Interviewer: A valine on one of the target's strands sits among several light-chain residues of our antibody Fv. The target is a HicB-like antitoxin domain-containing protein from Acidobacteriota.

The target sequence is: MKSVRKNRNGRVRKPEVPVTIGKYTFNVIITPNDPDGYLVTCPALPGLVTQGDTLEEAREMAADALACHLESMIEDGLPIPDDLTFITPVSVKVA

The starting design is: VH: EVQLQQSGPELEKPGASVKISCKASGYTFTNKNMNWVKQSNGKSLEWIGNIFPRRGKTSYNQKFKGRATLTVDKSSSTAYMQLKSLTSEDSAVYYCARSDGSGGALDYWGQGTTLTVSS VL: DIQMTQSPASLSASVGETVTITCRASKNIAKALAWYQQKQGKSPQLLVYNADKLAEGVPSRFSGSGSGTQFSLKINSLQPEDFGSYYCQHSIGGRATFGGGTKLEIK

Modelled complex:
């Protein structure tokens, strides 16, 4: 088996210099949970799941979870995906 | 190869404090969360808390808040858990365990450190 | 706070049988659920993450399923090395709560 890490799993080896600092924006979905609290998910990052007791806490937890998740991806040499999620209301009339 | 090497067994008296270490190797220590888990009677698993070494951010199980303190030494890639005001209920095996990113699954575990608290 | 209810607490089965262990969350956790195996005297080892994804090196006879509040770990064609304890864990929001565990014993 070859020991070339780049070819084995497609990862690019992270450079030895400090991690890249950047601003990233992702859409999160915050929904009320039952019996209480708010569940946070991220369509572009399916492994990212968090929560808050209030909507404001849920936003704060989302920001923290995103930062931690993206830093881990950068360490692993994974490309940061573009968030291609569109969120739009759609109104319909039902017969 | 990711390895988490914990410090050896501890014997303490009630009311004392203990500090358990977990030395990490095989990955970039500052980019993954380090978690601590208590196992009582060889069965029950309880999450104590975690720390993200890059920013030093900690989260604690409410049961342990105020008694457990999680720290890191980035230069030695070592995580520490200090537990104070020990009682016999603290006798257990303690694990460090790594998680990806936002505190997900615990993908690598230390060998465990046995703590015995007896008068 | 999110509680995890795991069942059964113990289970006896023979080599070659198929078993299922279940875990219920007190709140919706989407797919933020992991499964661990712990053999006697050893540290837990990750089997499944994100509810249905096998960790590296885990045999395909293991499978996880579920989303929301109901989750299952299925072990097809039990092998002698599969006996031990199994735990579910939610990993939502930088916190973790474990289920009570299932001891899988040889019949």

How should we read what follows?

Designer: Structures and outcomes alike are predictions, with no measurements behind them. Numbering is sequential along each chain. H: and L: mark the heavy and light chains, and unprefixed residues, like that valine, Val49, are the target's. Each mutant is compared with the reference, the best design so far.

Interviewer: Take H:threonine 28 to serine, H:phenylalanine 52 to leucine and L:alanine 32 to leucine. The threonine grazes Glu75, the phenylalanine grazes Cys68 and Glu71, and the alanine rests on Val49. If built, would this mutant beat the reference?

Designer: Probably not; it is predicted to fall short. H:Ser28 and L:Leu32 keep their contacts, but H:Leu52 loses touch. Despite new salt bridges elsewhere, the backbone hydrogen bond between L:Gly93 and Val49 disappears. Crowding by L:Leu32 could be responsible, though no mutation is isolated.

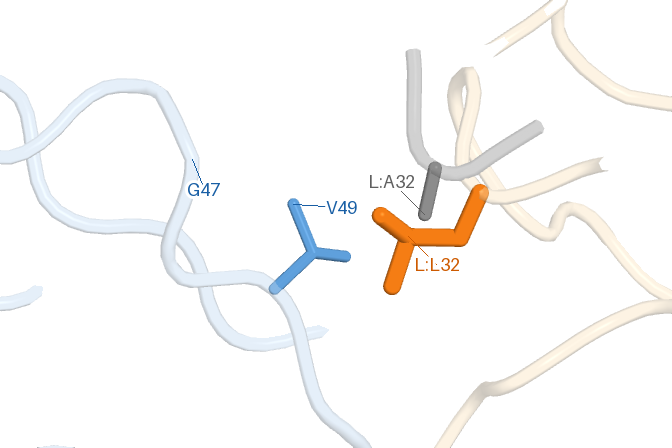
L:alanine 32 to leucine beside Gly47 and Val49, with the old side chain gray, the new one orange and target residues blue. Each close-up shows one of several predicted models, with close polar atoms joined by dashes; the description keeps to bonds found in a majority of the models.

Interviewer: L:Lys27 lies against Pro35 and holds Asp36 through a salt bridge and a hydrogen bond to its backbone. Does L:lysine 27 to asparagine hurt binding?

Designer: Yes, it hurts predicted binding, and the mutant's placement becomes uncertain. A short, neutral side chain presumably cannot replace lysine's reach and charge at this acidic loop.

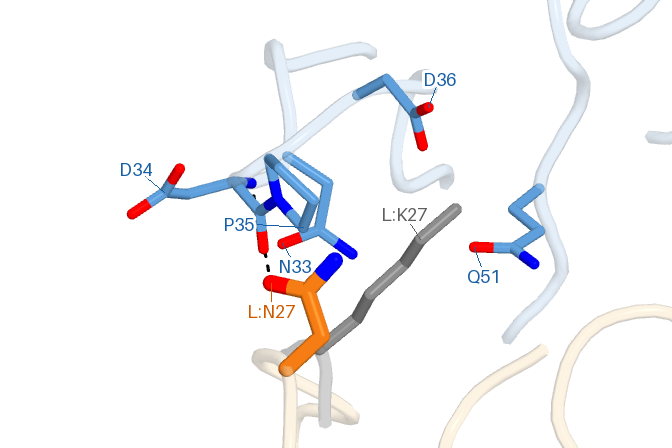
L:lysine 27 to asparagine near Asn33, Asp34, Pro35 and Asp36.

Interviewer: H:Arg55 pairs with Glu71, while L:Asn28 touches Leu39 and bonds to Asn33 through its own backbone. What are H:arginine 55 to lysine and L:asparagine 28 to threonine likely to do to binding?

Designer: Diminish it, the prediction says. No reliable arrangement emerges, so contacts cannot tell us why.

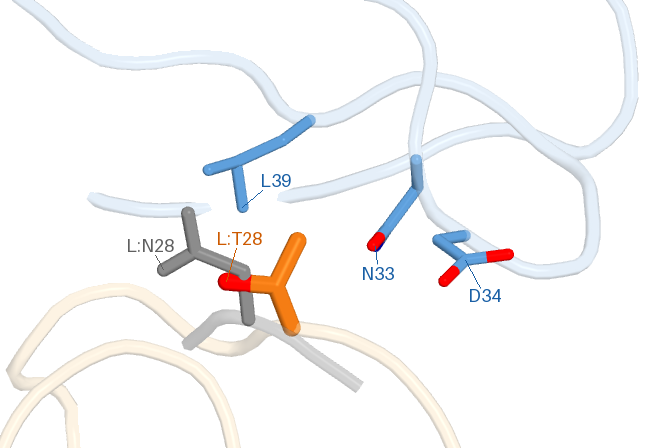
L:asparagine 28 to threonine with Asn33, Asp34 and Leu39.

Interviewer: H:Phe52 only skims Cys68 and Glu71 on the target's helix. What does H:phenylalanine 52 to tyrosine do to the strength of the complex?

Designer: It strengthens the modelled complex, and this becomes the reference. The ring now sits against Cys68, and the hydroxyl hydrogen-bonds to Glu71. A slightly longer aromatic side chain seems to close the gap to the helix.

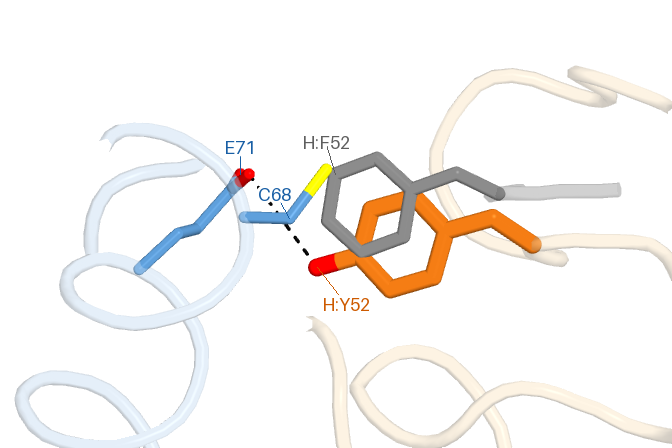
H:phenylalanine 52 to tyrosine beside Cys68 and Glu71.

Interviewer: Now H:asparagine 31 to histidine, H:lysine 32 to glutamine and L:isoleucine 92 to tyrosine. The asparagine contacts Ser72, Glu75 and Asp76, the lysine pairs with Asp76, and the isoleucine covers Leu39, Val49, Thr50 and Gln51. Would this be a step backward?

Designer: Yes, predicted binding worsens greatly, and no trustworthy pose remains. Removing a positive charge near Asp76 or pressing a large ring against the strands could each contribute.

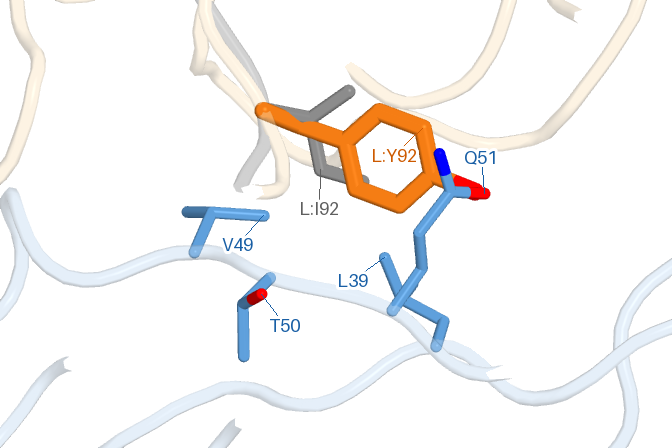
L:isoleucine 92 to tyrosine, laid onto the earlier design's pose, with Leu39, Val49, Thr50 and Gln51.

Interviewer: Consider H:asparagine 31 to serine, at that same helix contact, with H:arginine 55 to isoleucine, replacing a partner of Glu71. Hypothetically, worse or better?

Designer: Neither, by prediction, so the reference stays. H:Ser31 reproduces the asparagine's contacts, while H:Ile55 makes no lasting contact. The arginine's salt bridge appears dispensable here.

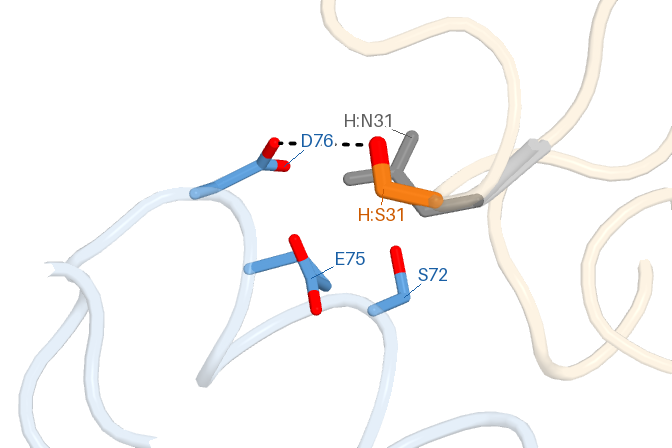
H:asparagine 31 to serine with Ser72, Glu75 and Asp76.

Interviewer: H:Ser102 touches and hydrogen-bonds to His69, and L:Asn28 meets Asn33 and Leu39. Would a mutant with H:serine 102 to histidine and L:asparagine 28 to isoleucine beat the reference?

Designer: Probably not; they are computed to be even, and neither mutation is kept. H:His102 touches His69 without the hydrogen bond, and H:Lys32 gains helix contacts, perhaps compensating. L:Ile28 leaves Leu39 but retains the Asn33 bond, which uses its backbone.

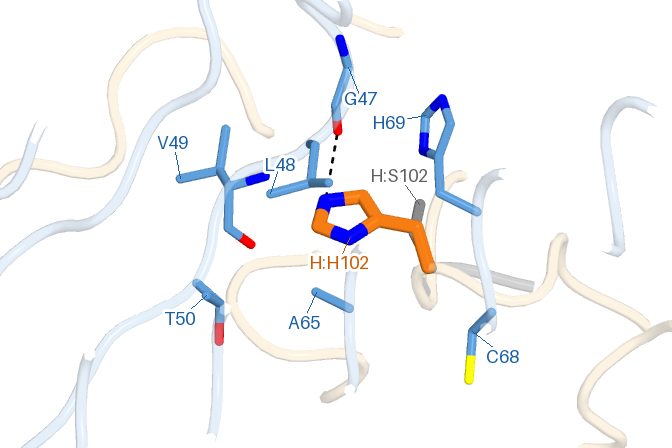
H:serine 102 to histidine near Gly47, Val49, Cys68 and His69.

Interviewer: L:Ile29 brushes Leu39 and Val49, and L:Ser91 brushes Val49. Do L:isoleucine 29 to methionine and L:serine 91 to methionine hurt binding?

Designer: Yes, they are expected to. Both methionines merely graze Val49, so the contacts explain little. The longer side chains may disturb the binder's own loops.

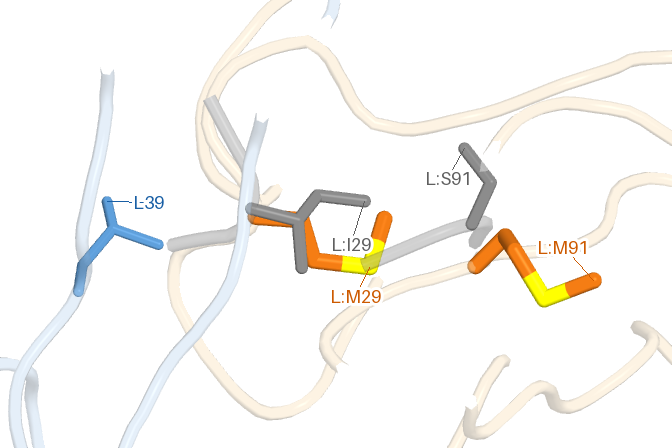
L:isoleucine 29 to methionine and L:serine 91 to methionine, with Leu39.

Interviewer: Next come H:tyrosine 52 to tryptophan, L:serine 91 to asparagine and L:isoleucine 92 to valine. The tyrosine engages Cys68 and Glu71, the serine skims Val49, and the isoleucine spans Leu39 and Val49 through Gln51. What is the likely effect on binding?

Designer: Likely nothing, as modelled, and the reference stands. H:Trp52 keeps Cys68 without the Glu71 bond, suggesting that ring packing may matter more than the hydroxyl. L:Asn91 stays peripheral, and L:Val92 gives up only Leu39.

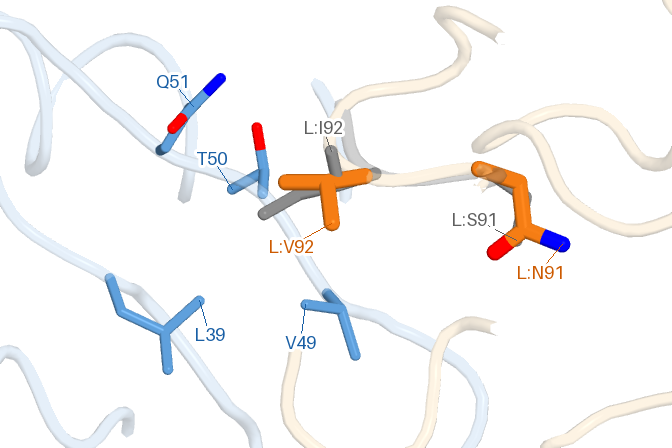
L:isoleucine 92 to valine and L:serine 91 to asparagine, with Leu39, Val49, Thr50 and Gln51.

Interviewer: H:Lys32 forms a salt bridge with Asp76. What does H:lysine 32 to arginine do to the complex?

Designer: It is predicted to weaken it. The bridge survives, but H:Ser102 loses its hold on His69. The bulkier charged group may shift the neighboring loop in this particular design.

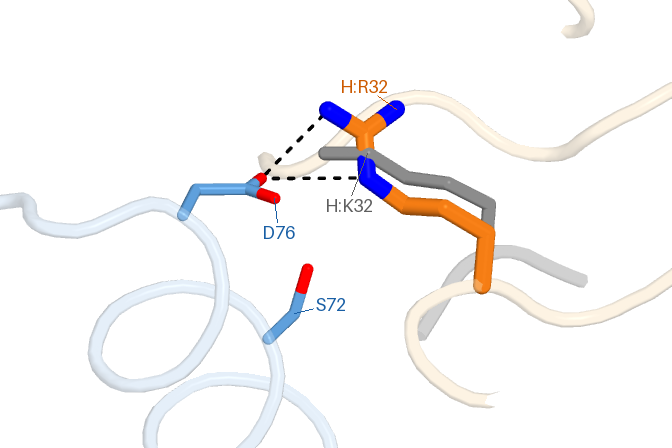
H:lysine 32 to arginine beside Ser72 and Asp76.

Interviewer: H:Asn31 contacts Ser72, Glu75 and Asp76, whereas H:Asn33 has no regular partner on the target. Would H:asparagine 31 to serine with H:asparagine 33 to tryptophan be a step backward?

Designer: No, a predicted step forward, and both enter the reference. H:Ser31 keeps only Glu75, and H:Trp33 just reaches Cys68. Since the serine appeared earlier in a neutral mutant, tryptophan is the likelier contributor, but it is not isolated and so light a contact hardly explains the gain.

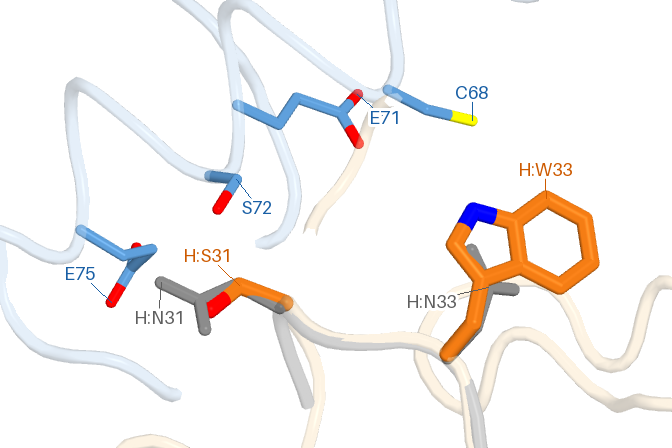
H:asparagine 31 to serine and H:asparagine 33 to tryptophan, with the old binder laid onto the new pose, near Cys68, Glu71, Ser72 and Glu75.

Interviewer: Take H:glycine 101 to leucine, H:serine 102 to leucine and L:isoleucine 92 to valine. The glycine skims Ala65, Cys68, His69 and Ser72, the serine touches His69, and the isoleucine covers Val49 through Gln51. Would binding be worse or better?

Designer: Better in the prediction, and all three carry forward. Both leucines lie against His69, and H:Leu101 also meets Cys68 and bonds to His69 through its backbone. L:Val92 keeps the strand contacts, while polar links to Asp64, Glu75 and Asp76 appear elsewhere. Added hydrophobic surface against the helix plausibly helps, though the credit cannot be divided.

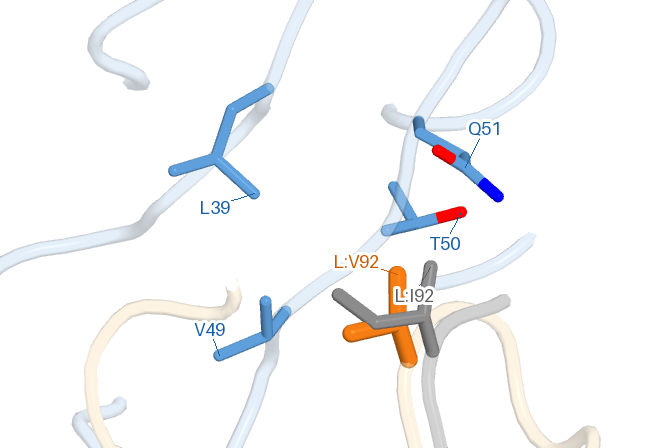
L:isoleucine 92 to valine with Leu39, Val49, Thr50 and Gln51.

Interviewer: L:Ala30 rests on Val49. Assuming L:alanine 30 to isoleucine were built, would it beat the reference?

Designer: Probably not; its computed binding falls short. L:Ile30 contacts Leu39 and Thr41 instead of Val49. A methyl group apparently fits against that valine where a larger side chain must point elsewhere.

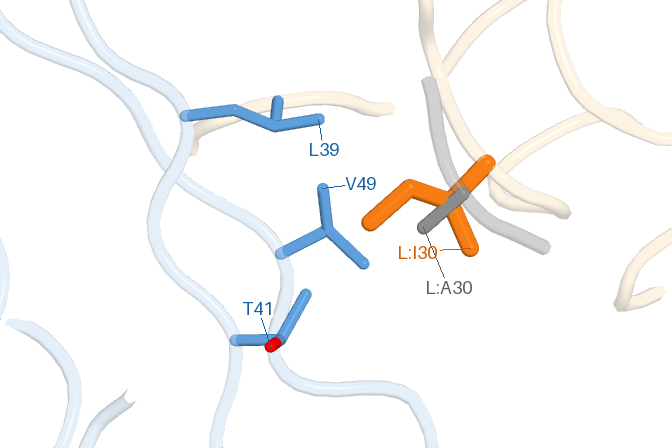
L:alanine 30 to isoleucine among Leu39, Thr41 and Val49.

Interviewer: H:Lys32 still pairs with Asp76, and L:Asn28 still meets Asn33 and Leu39. Does H:lysine 32 to arginine with L:asparagine 28 to lysine hurt binding?

Designer: No, predicted binding is essentially unchanged, and neither is adopted. The salt bridge and backbone bond persist, and L:Lys28 leans on Asn33 instead of Leu39. Arginine's earlier cost may be offset by this lysine or absent with the altered heavy-chain loops.

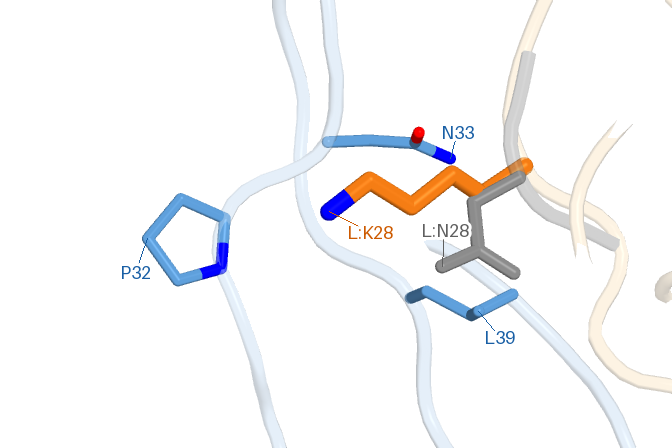
L:asparagine 28 to lysine near Pro32, Asn33 and Leu39.

Interviewer: L:Ala30 and L:Val92 both touch Val49, the latter also Thr50 and Gln51. What are L:alanine 30 to glutamine and L:valine 92 to leucine likely to do?

Designer: Sharply diminish predicted binding. L:Gln30 trades Val49 for Leu39, and L:Leu92 adds Leu39. Although hydrogen bonds form elsewhere, H:Thr30 and H:Ser31 lose theirs to the helix. Extra bulk over the strands may tilt the whole binder.

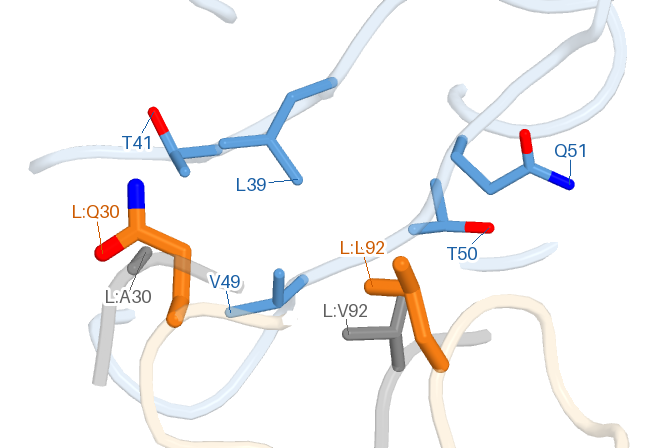
L:valine 92 to leucine and L:alanine 30 to glutamine, with Leu39, Thr41, Val49, Thr50 and Gln51.

Interviewer: Neither H:Asp100 nor H:Ala105 consistently touches the target. What do H:aspartate 100 to glutamine and H:alanine 105 to glycine do to the strength of the complex?

Designer: They are predicted to strengthen it, and both are kept. Neither new residue makes a lasting contact, but H:Ser31 settles against Ser72, H:Trp33 meets His69, and H:Tyr52 bonds to the Cys68 backbone, while H:Leu101 loses its bond to His69. The effect looks indirect, perhaps through loop flexibility or less negative charge near an acidic helix.

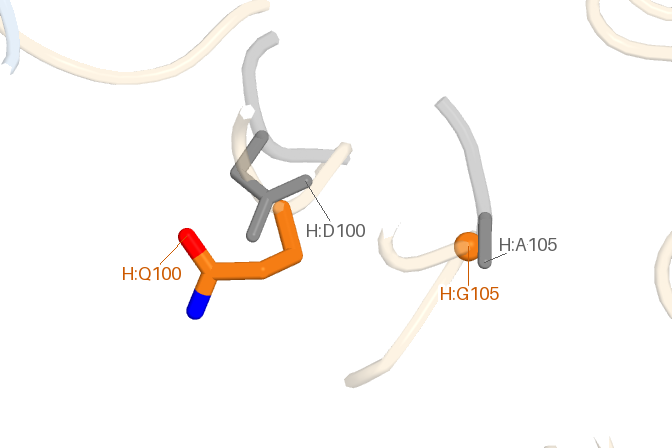
H:aspartate 100 to glutamine and H:alanine 105 to glycine, with no target residue close enough to draw.

Interviewer: Which design is best overall?

Designer: That last mutant, which is predicted to bind far better than the start and has a confidently modelled interface. It carries H:Ser31, H:Trp33, H:Tyr52, H:Gln100, H:Leu101, H:Leu102, H:Gly105 and L:Val92.

Its sequence is: VH: EVQLQQSGPELEKPGASVKISCKASGYTFTSKWMNWVKQSNGKSLEWIGNIYPRRGKTSYNQKFKGRATLTVDKSSSTAYMQLKSLTSEDSAVYYCARSQLLGGGLDYWGQGTTLTVSS VL: DIQMTQSPASLSASVGETVTITCRASKNIAKALAWYQQKQGKSPQLLVYNADKLAEGVPSRFSGSGSGTQFSLKINSLQPEDFGSYYCQHSVGGRATFGGGTKLEIK

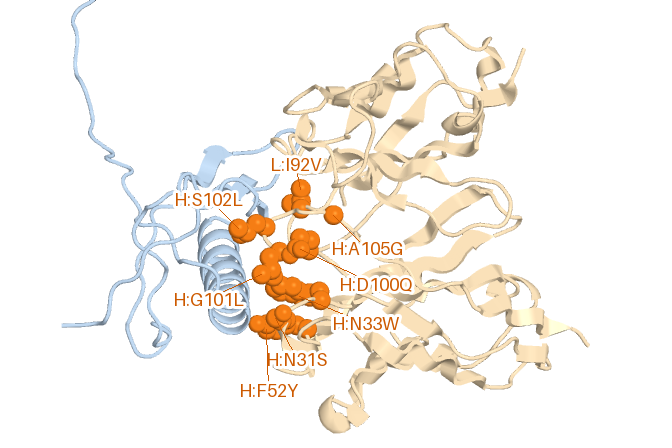
The whole final complex, with the target pale blue, the binder pale orange and side chains that differ from the start as orange spheres.

Interviewer: So what does this target want from a binder?

Designer: Along the helix, the predictions favor aromatic side chains at H:33 and H:52 against Cys68, and leucines at H:101 and H:102 over His69 and Met73. Polar contacts border that patch: H:Thr30 and H:Ser31 supply hydrogen bonds, while H:Lys32, H:Arg54, H:Arg55 and H:Lys57 meet the helix's acids, though H:Arg55 seems replaceable.

Around Val49 they favor a close fit, with alanines at L:30 and L:32 and valine or isoleucine at L:92. L:Gly93 and H:Gly103 make backbone bonds to Val49 and Gly47 respectively, and lysine suits L:27, facing Asp36.

They argue against removing that lysine's charge or enlarging L:30. Less certainly, because those mutations come in groups, they also disfavor leucine at H:52 or L:32, methionines at L:29 and L:91, and leucine or tyrosine at L:92. Added bulk tends to suit the helix around Cys68 and His69, while the strands call for compact side chains.